The starting design was a 123-residue nanobody, modelled with all three CDRs against its target, a HicB-like antitoxin domain-containing protein from a toxin-antitoxin system.

Starting nanobody: QVQLQESGGGLVQAGGSLRVSCAASGRTRRFLGMAWFRQAPGKEREFLAAMNFRGDTEYGDSVRGRFTISRDYAKNSVDLQLDGLRPEDTAVYYCAATEFSVSVNIEKRMQYWGQGTQVTVSS

Target: MKNKEFYVVIERDEDGIYIGEVPQLKACYSQGETIDELMQNIREVIEMCLEELQEDSTTEFIGVHKMVI

Predicted structure:
């Protein structure tokens, strides 16, 4: 079966709203009042992005690493 | 109940400039994307410019270099500066916004639309 794993990078703004962005997809982000709501909303955006885009990316997303300075 | 209200339209001579503004009321969350569109009589609605929550901008090909989208954080408004206006820029200009979802097909993802403001460019 096709591998459809996506990463959601999450931040929380000053008003306590969670904002998520999917680095693997162009212009794929959403928000929610809870992480659960955000994940529900971002799933819908991911699906929309996949419907609108052909697989034409030439790069491979590997992951996200944390670095402490 | 989110409401978008455009203002600043009017009549201007070719080569002139105009600034249209979009103000929002009634919202409970910030917009993740705001955009401007226009529609001339008998034409399909045309994308002009967009700004996302990070301040990244995108412009339609027909207006690139002439129109500038900007955000006024103090007024919580999104403006479109229309420079170098031509008679073919005559249209109703619409503001649109979304709180949740934005994709590459930005028009289909807009949740809120203003009623529009008329811009008329005389030759």
């Amino acid at each position: 079966m096709k591998n459809k794993e996506f990463y959601v990078v999450i931040e929380r703004d000053e008003d306590g709203i969670y904002i998520g962005e999917v680095p693997q997809l162009k212009a794929c982000y959403s928000q929610g009042e809870t992480i659960d709501e955000l994940m529900q909303n971002i799933r819908e955006v991911i699906e929309m992005c996949l419907e609108e885009l052909q697989e034409d990316s030439t790069t491979e997303f590997i992951g996200v690493h944390k670095m402490v300075i | 109940q989110v409401q978008l209200q455009e203002s600043g339209g009017g009549l201007v001579q070719a080569g002139g400039s105009l600034r249209v503004s979009c103000a929002a009321s009634g919202r409970t969350r910030r917009f993740l994307g705001m955009a401007w569109f226009r529609q001339a009589p008998g034409k399909e609605r045309e994308f002009l410019a967009a700004m996302n929550f990070r301040g990244d901008t995108e412009y339609g090909d027909s207006v690139r270099g002439r129109f500038t989208i900007s955000r006024d954080y103090a007024k919580n408004s999104v403006d479109l500066q229309l420079d170098g206006l031509r008679p073919e820029d005559t249209a109703v200009y619409y503001c649109a916004a979304t709180e949740f979802s934005v994709s590459v097909n930005i028009e289909k993802r807009m949740q809120y639309w203003g009623q529009g403001t008329q811009v008329t460019v005389s030759s």

Numbering here runs sequentially along each chain, without an antibody scheme. In CDR1, R29 paired with the target's E33 and E37, R30 paired with its D13, and L32 lay along its strand from Y29 to Q31. CDR2 covered the target's I19, E21 and Y29, while CDR3 reached from Q31 over to helical M48 and E52. All structures and binding effects were computed rather than measured, and they may be mistaken. Each mutant was built on and compared with the baseline, meaning the best design up to that point.

The first mutant combined N52L, S101H and S103Q. In CDR2, N52 had rested against the target's Y29; in CDR3, S101 had grazed its Y29 and V45, and S103 had hydrogen-bonded to its E52. Together the replacements weakened predicted affinity. The mutant could not be placed reliably on the target, so although larger side chains may have crowded CDR3, no single replacement could be blamed.

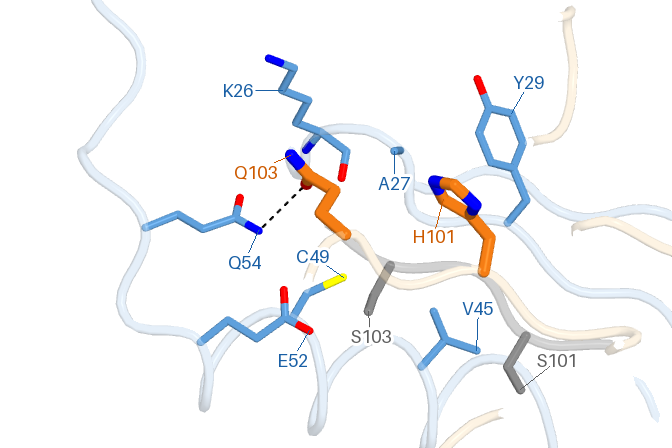
S101H and S103Q are shown near target Y29, V45 and E52, with old side chains gray, new ones orange and target residues blue. Each close-up shows one of several predicted models, with close polar atoms joined by dashes; the text follows the consensus of the predictions, so the two can differ.

F53L changed the CDR2 ring that lay against the target's I19 and Y29. This pushed predicted binding downward. No dependable binding geometry emerged, but leucine is also hydrophobic, so the patch probably needed the breadth or flatness of a ring.

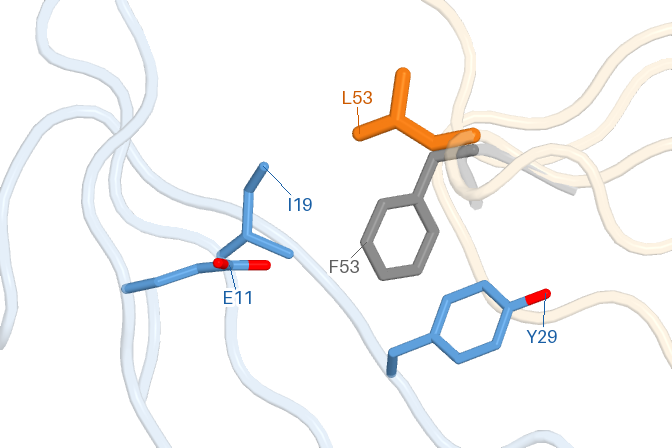
F53L is shown with target E11, I19 and Y29.

R109W replaced a CDR3 arginine that leaned on the target's M48 and formed a salt bridge with its E52. Affinity was estimated to be higher than the baseline's, and the replacement was kept. Tryptophan lay across both residues, while the binder's F100 gained contact with target S30 and M48, and its L32 with target I19. Covering the helix with a broad ring was apparently worth more than the charge pair.

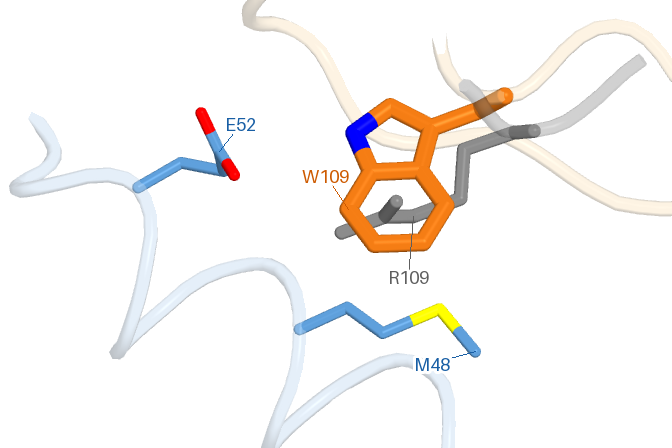
R109W is shown with target M48 and E52.

D56E lengthened a CDR2 acid that had made no consistent contact. With it in place, the nanobody was predicted to bind better, and this became the baseline. E56 hydrogen-bonded to the target's Y29, presumably because the extra methylene gave it reach. Its neighbours shifted too: R54 traded a salt bridge with target E21 for contact with Y29, N52 left Y29, and L32 left I19. The new bond may therefore have been only part of the reason.

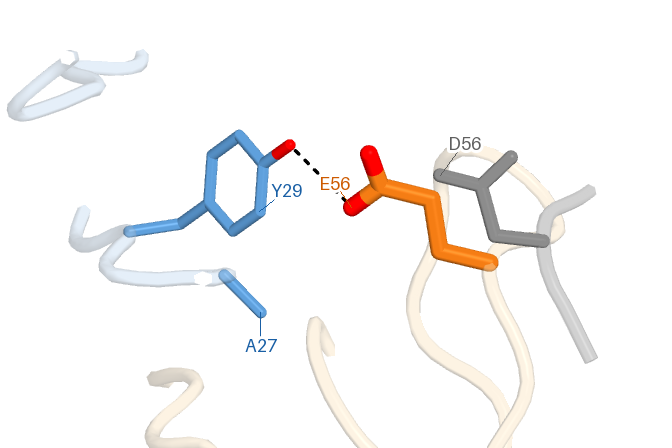
D56E is shown with target A27 and Y29.

I106K put a charge at a CDR3 position with no lasting hold on the target. It weakened modelled affinity and was dropped. The lysine found no partner either. Among several indirect changes, the binder's N105 lost a hydrogen bond to target E52, but other contacts formed, leaving no clear explanation.

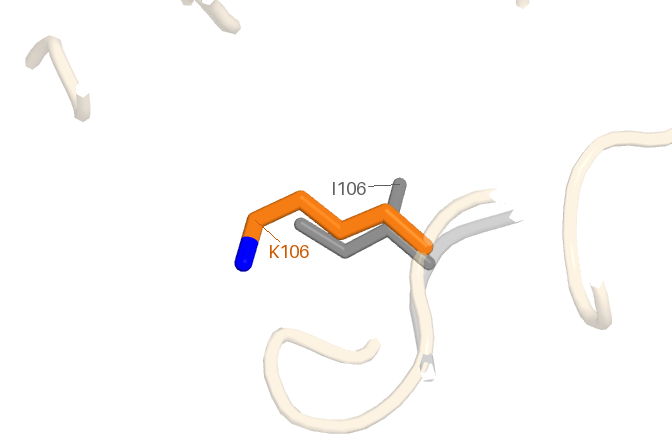
I106K is shown with no target residue near enough to draw.

R30Y replaced the CDR1 arginine that paired with the target's D13 and made a backbone hydrogen bond to its Q31. Computed binding went down. Tyrosine hydrogen-bonded to D13, but the salt bridge and backbone bond were gone, and neighbouring R29 swung from target Q31 and E37 toward D13, D15 and I17. This acidic corner seemed better served with both arginines present.

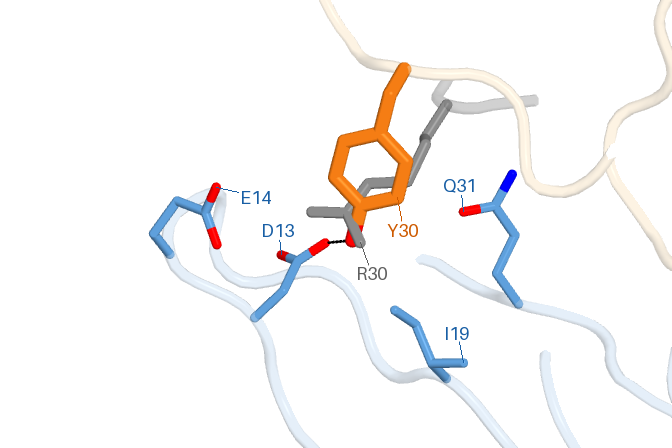
R30Y is shown with target D13, E14, I19 and Q31.

L32G removed the CDR1 side chain lying along the target's Y29, S30 and Q31. Affinity was estimated to be far below the baseline's, and the model settled on no trustworthy arrangement. Glycine probably both stripped the strand of its hydrophobic cover and loosened the loop.

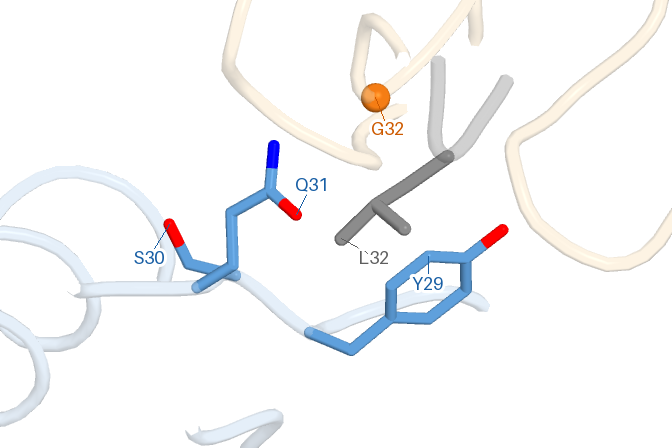
L32G is shown with target Y29, S30 and Q31.

E56I came together with S103E. E56 had hydrogen-bonded to the target's Y29, while S103 by now rested against its K26 and bonded to that residue's backbone. With both replacements, the nanobody was expected to bind worse. E103 made a salt bridge with K26, but I56 had no stable contact, and the binder's S101 lost its bond to the backbone of target A27. The lost hydrogen bonds may have outweighed the new charge pair, though the two effects could not be separated.

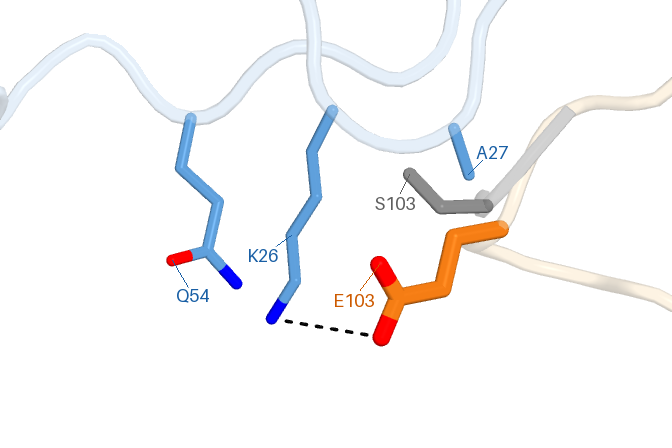
S103E is shown with target K26, A27 and Q54.

E99T altered a CDR3 residue that made a backbone hydrogen bond to the target's Q31. It improved predicted affinity and was carried forward. Threonine made the same bond, so the contacts did not explain the gain. Removing a negative charge near an acidic target may have helped, as may threonine's preference for an extended backbone.

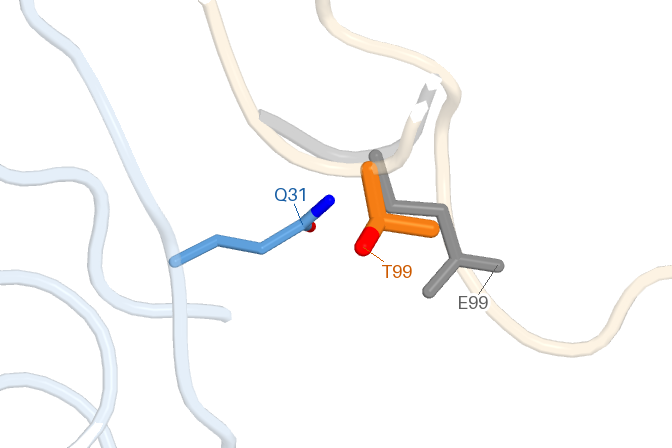
E99T is shown with target Q31.

The next mutant paired G33L with S103G. G33 in CDR1 had no regular partner, and S103 held the target's K26. The pair pushed modelled binding upward and entered the baseline. G103 bonded main chain to main chain with target K26 and A27, whereas L33 only brushed Y29. The binder's S101 gained a hydrogen bond to Y29 as E56 lost its own, L32 returned to target I19, and R54 left Y29 for E21. Glycine plausibly let the two backbones approach closely, but L33 may also have contributed by bracing the loops.

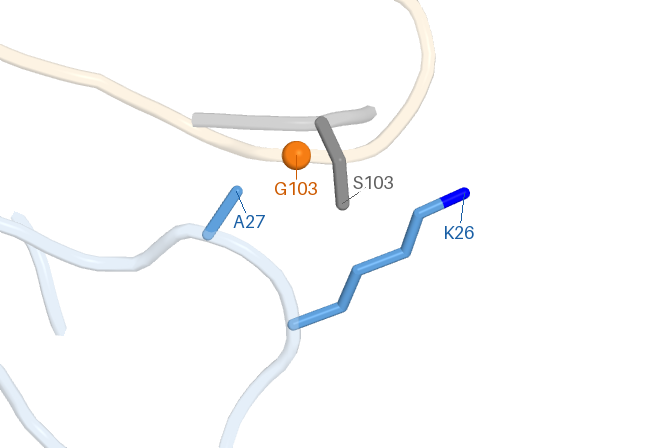
S103G is shown with target K26 and A27.

V104I slightly enlarged a CDR3 side chain resting on the target's E52. Estimated affinity stayed close to that of the baseline, which was left unchanged. Isoleucine made the same contact, and its extra carbon apparently found little to do.

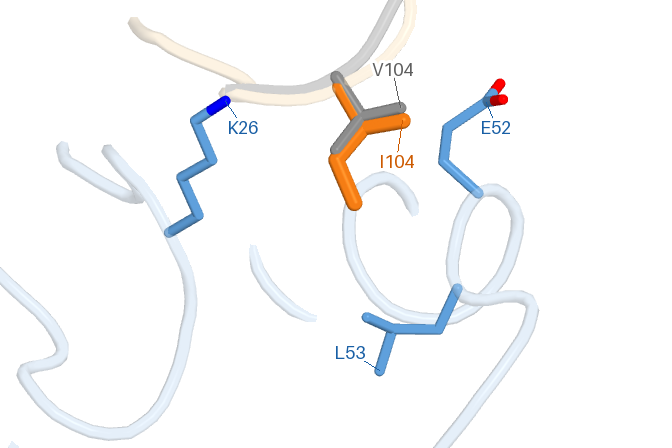
V104I is shown with target K26, E52 and L53.

F100R, V102L and G103P then changed the middle of CDR3. F100 had nestled against the target's S30, V45 and M48, V102 against its M48 and C49, and G103 had bonded to its K26 and A27. This nanobody was predicted to bind far worse. R100 and L102 still reached the old partners, but P103 exchanged the backbone bonds for contact with target A27, C49 and L53, and the binder's N105, K108 and W109 lost interactions with E51 or E52. A charge in a hydrophobic site, added bulk, and a rigid proline lacking an amide hydrogen were all plausible causes.

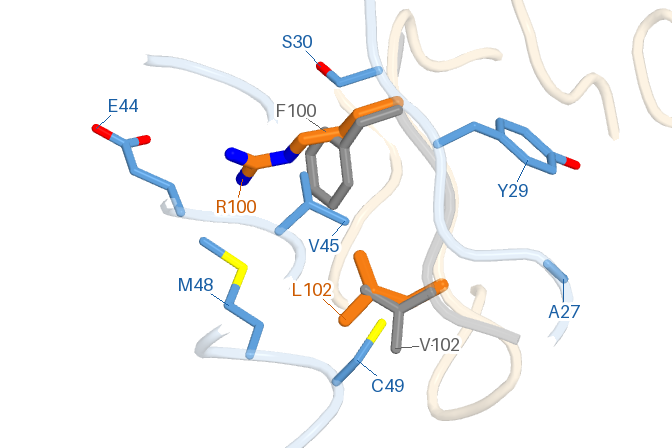
V102L and F100R are shown with target S30, V45, M48 and C49.

Another mutant carried L32I, T98S and V104I. L32 had touched the target's I19 and Y29 through Q31, V104 had touched its E52, and T98 at the base of CDR3 had no settled contact. The combination improved computed affinity, and all three were kept. I32 retained only Y29, I104 stayed on E52, and S98 remained unengaged. The binder's N105 gained a hydrogen bond to E52, but several other polar contacts disappeared, so the gain had no obvious structural source. Since V104I alone had been neutral, the other replacements or the combination probably accounted for it.

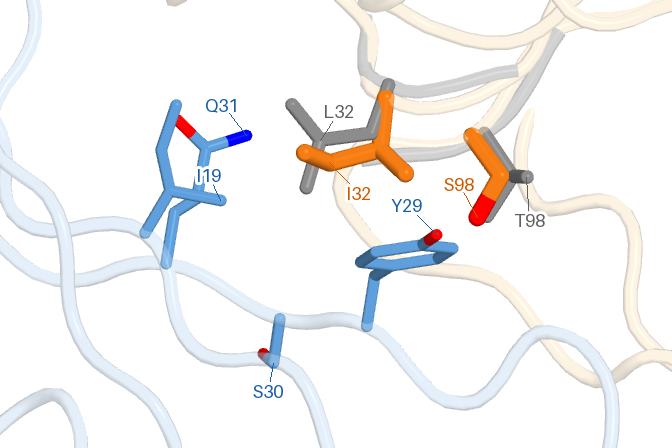
L32I and T98S are shown with target I19, Y29, S30 and Q31.

I104R and K108E changed the part of CDR3 facing the target's helix, where I104 leaned on E52 and K108 formed salt bridges with E51 and E52. They moved predicted binding downward. R104 merely skimmed target E52 and L53, E108 sat close to the like-charged E52, and the binder's W109 lost contact with E51. Repulsion was a likely cause, although losing the isoleucine could also have mattered.

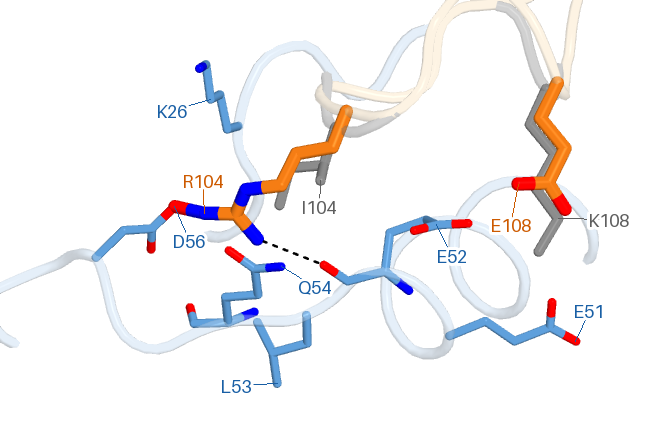
I104R and K108E are shown with target E51, E52 and L53.

I32L restored the original CDR1 leucine, alongside N105P in CDR3. I32 had touched the target's Y29, and N105 had both lain against its E52 and hydrogen-bonded to it. Affinity was estimated to be lower than the baseline's. Leucine recovered target S30 and Q31, but proline had no sustained contact, and the binder's I104 came off E52 as I106 moved onto it. Disturbance around E52 may have been the cost, though the reversion could have shared in it.

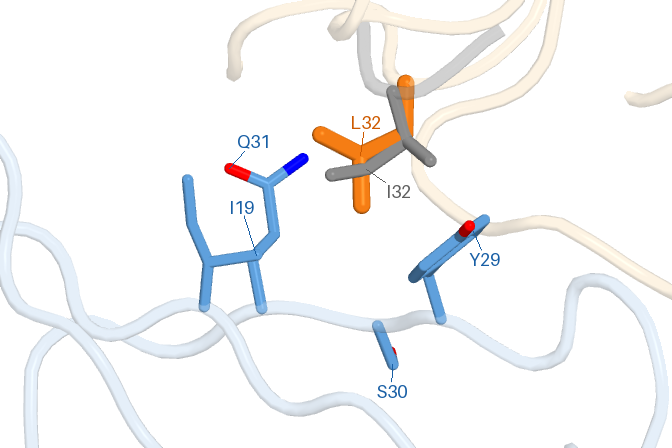
I32L is shown with target I19, Y29, S30 and Q31.

K108E was also tried alone, reversing the charge that paired with the target's E51 and E52. The nanobody was expected to bind worse. Glutamate scarcely reached E52, and the binder's W109 again lost E51. This replacement was thus sufficient for a predicted loss, most likely because the adjacent target acids favored a positive partner.

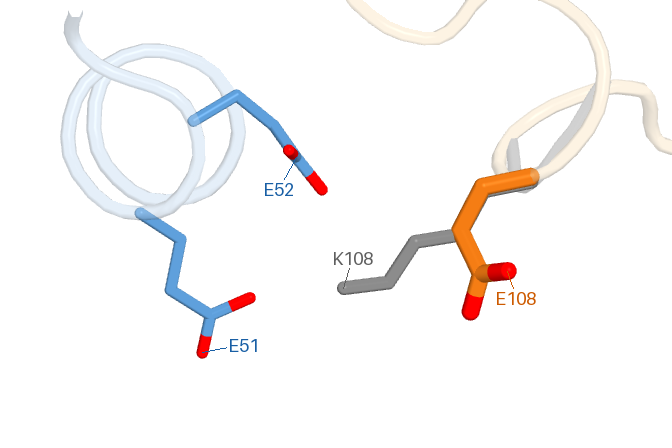
K108E is shown with target E51 and E52.

W109K replaced the tryptophan that spread over the target's M48, E51 and E52 and hydrogen-bonded to E52. It greatly weakened predicted affinity. Lysine kept only M48, and neighbouring K108 lost its salt bridges. As with the original arginine, positive charge seemed a poor substitute for the ring, which probably both covered the helix and helped position K108.

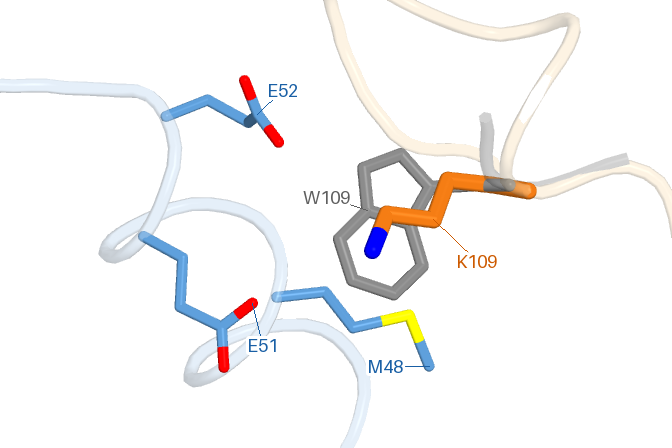
W109K is shown with target M48, E51 and E52.

The best design overall carried L32I, G33L, D56E, T98S, E99T, S103G, V104I and R109W. It was predicted to bind far better than the start, with a confidently modelled interface.

Its sequence was: QVQLQESGGGLVQAGGSLRVSCAASGRTRRFILMAWFRQAPGKEREFLAAMNFRGETEYGDSVRGRFTISRDYAKNSVDLQLDGLRPEDTAVYYCAASTFSVGINIEKWMQYWGQGTQVTVSS

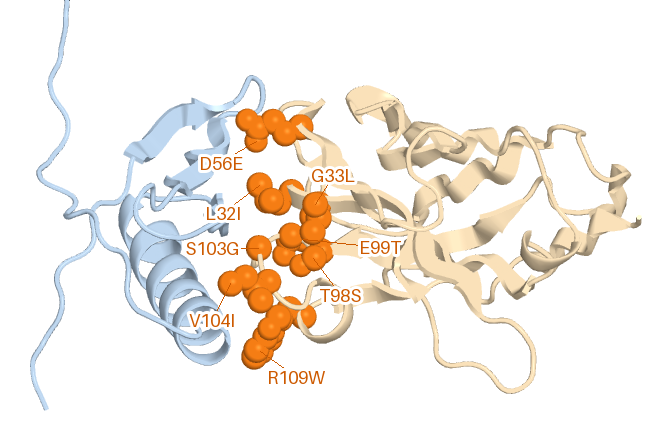
The whole final complex is shown with the target pale blue, the binder pale orange and side chains that differ from the start as orange spheres.

Taken together, the predictions favored a binder that covered the hydrophobic surfaces of the target's strands and helix and met the surrounding acids with positive charges. On the strand side, that meant an aliphatic side chain at binder position 32 against target Y29, and an aromatic ring at 53 over I19 and Y29. Arginines at 29, 30 and 54 bordered this patch, ending up paired with target E33, E14, and E11 and E21, respectively. On the helix side, hydrophobic F100 and V102 covered the target's V45, M48 and C49 between them, while a broad ring at 109, a positive charge at 108 and a hydrogen-bonding N105 held the region around E51 and E52.

Between these patches, the binder's T99, S101 and G103 made backbone hydrogen bonds, and small uncharged residues appeared to suit them, although 101 and 103 were only changed in combination. The predictions disfavored glycine at 32, leucine at 53, tyrosine at 30, lysine at 106 or 109, and an acid at 108. On the less direct evidence of combined replacements, they also argued against a charge at 100, a larger side chain at 103, and proline at 103 or 105.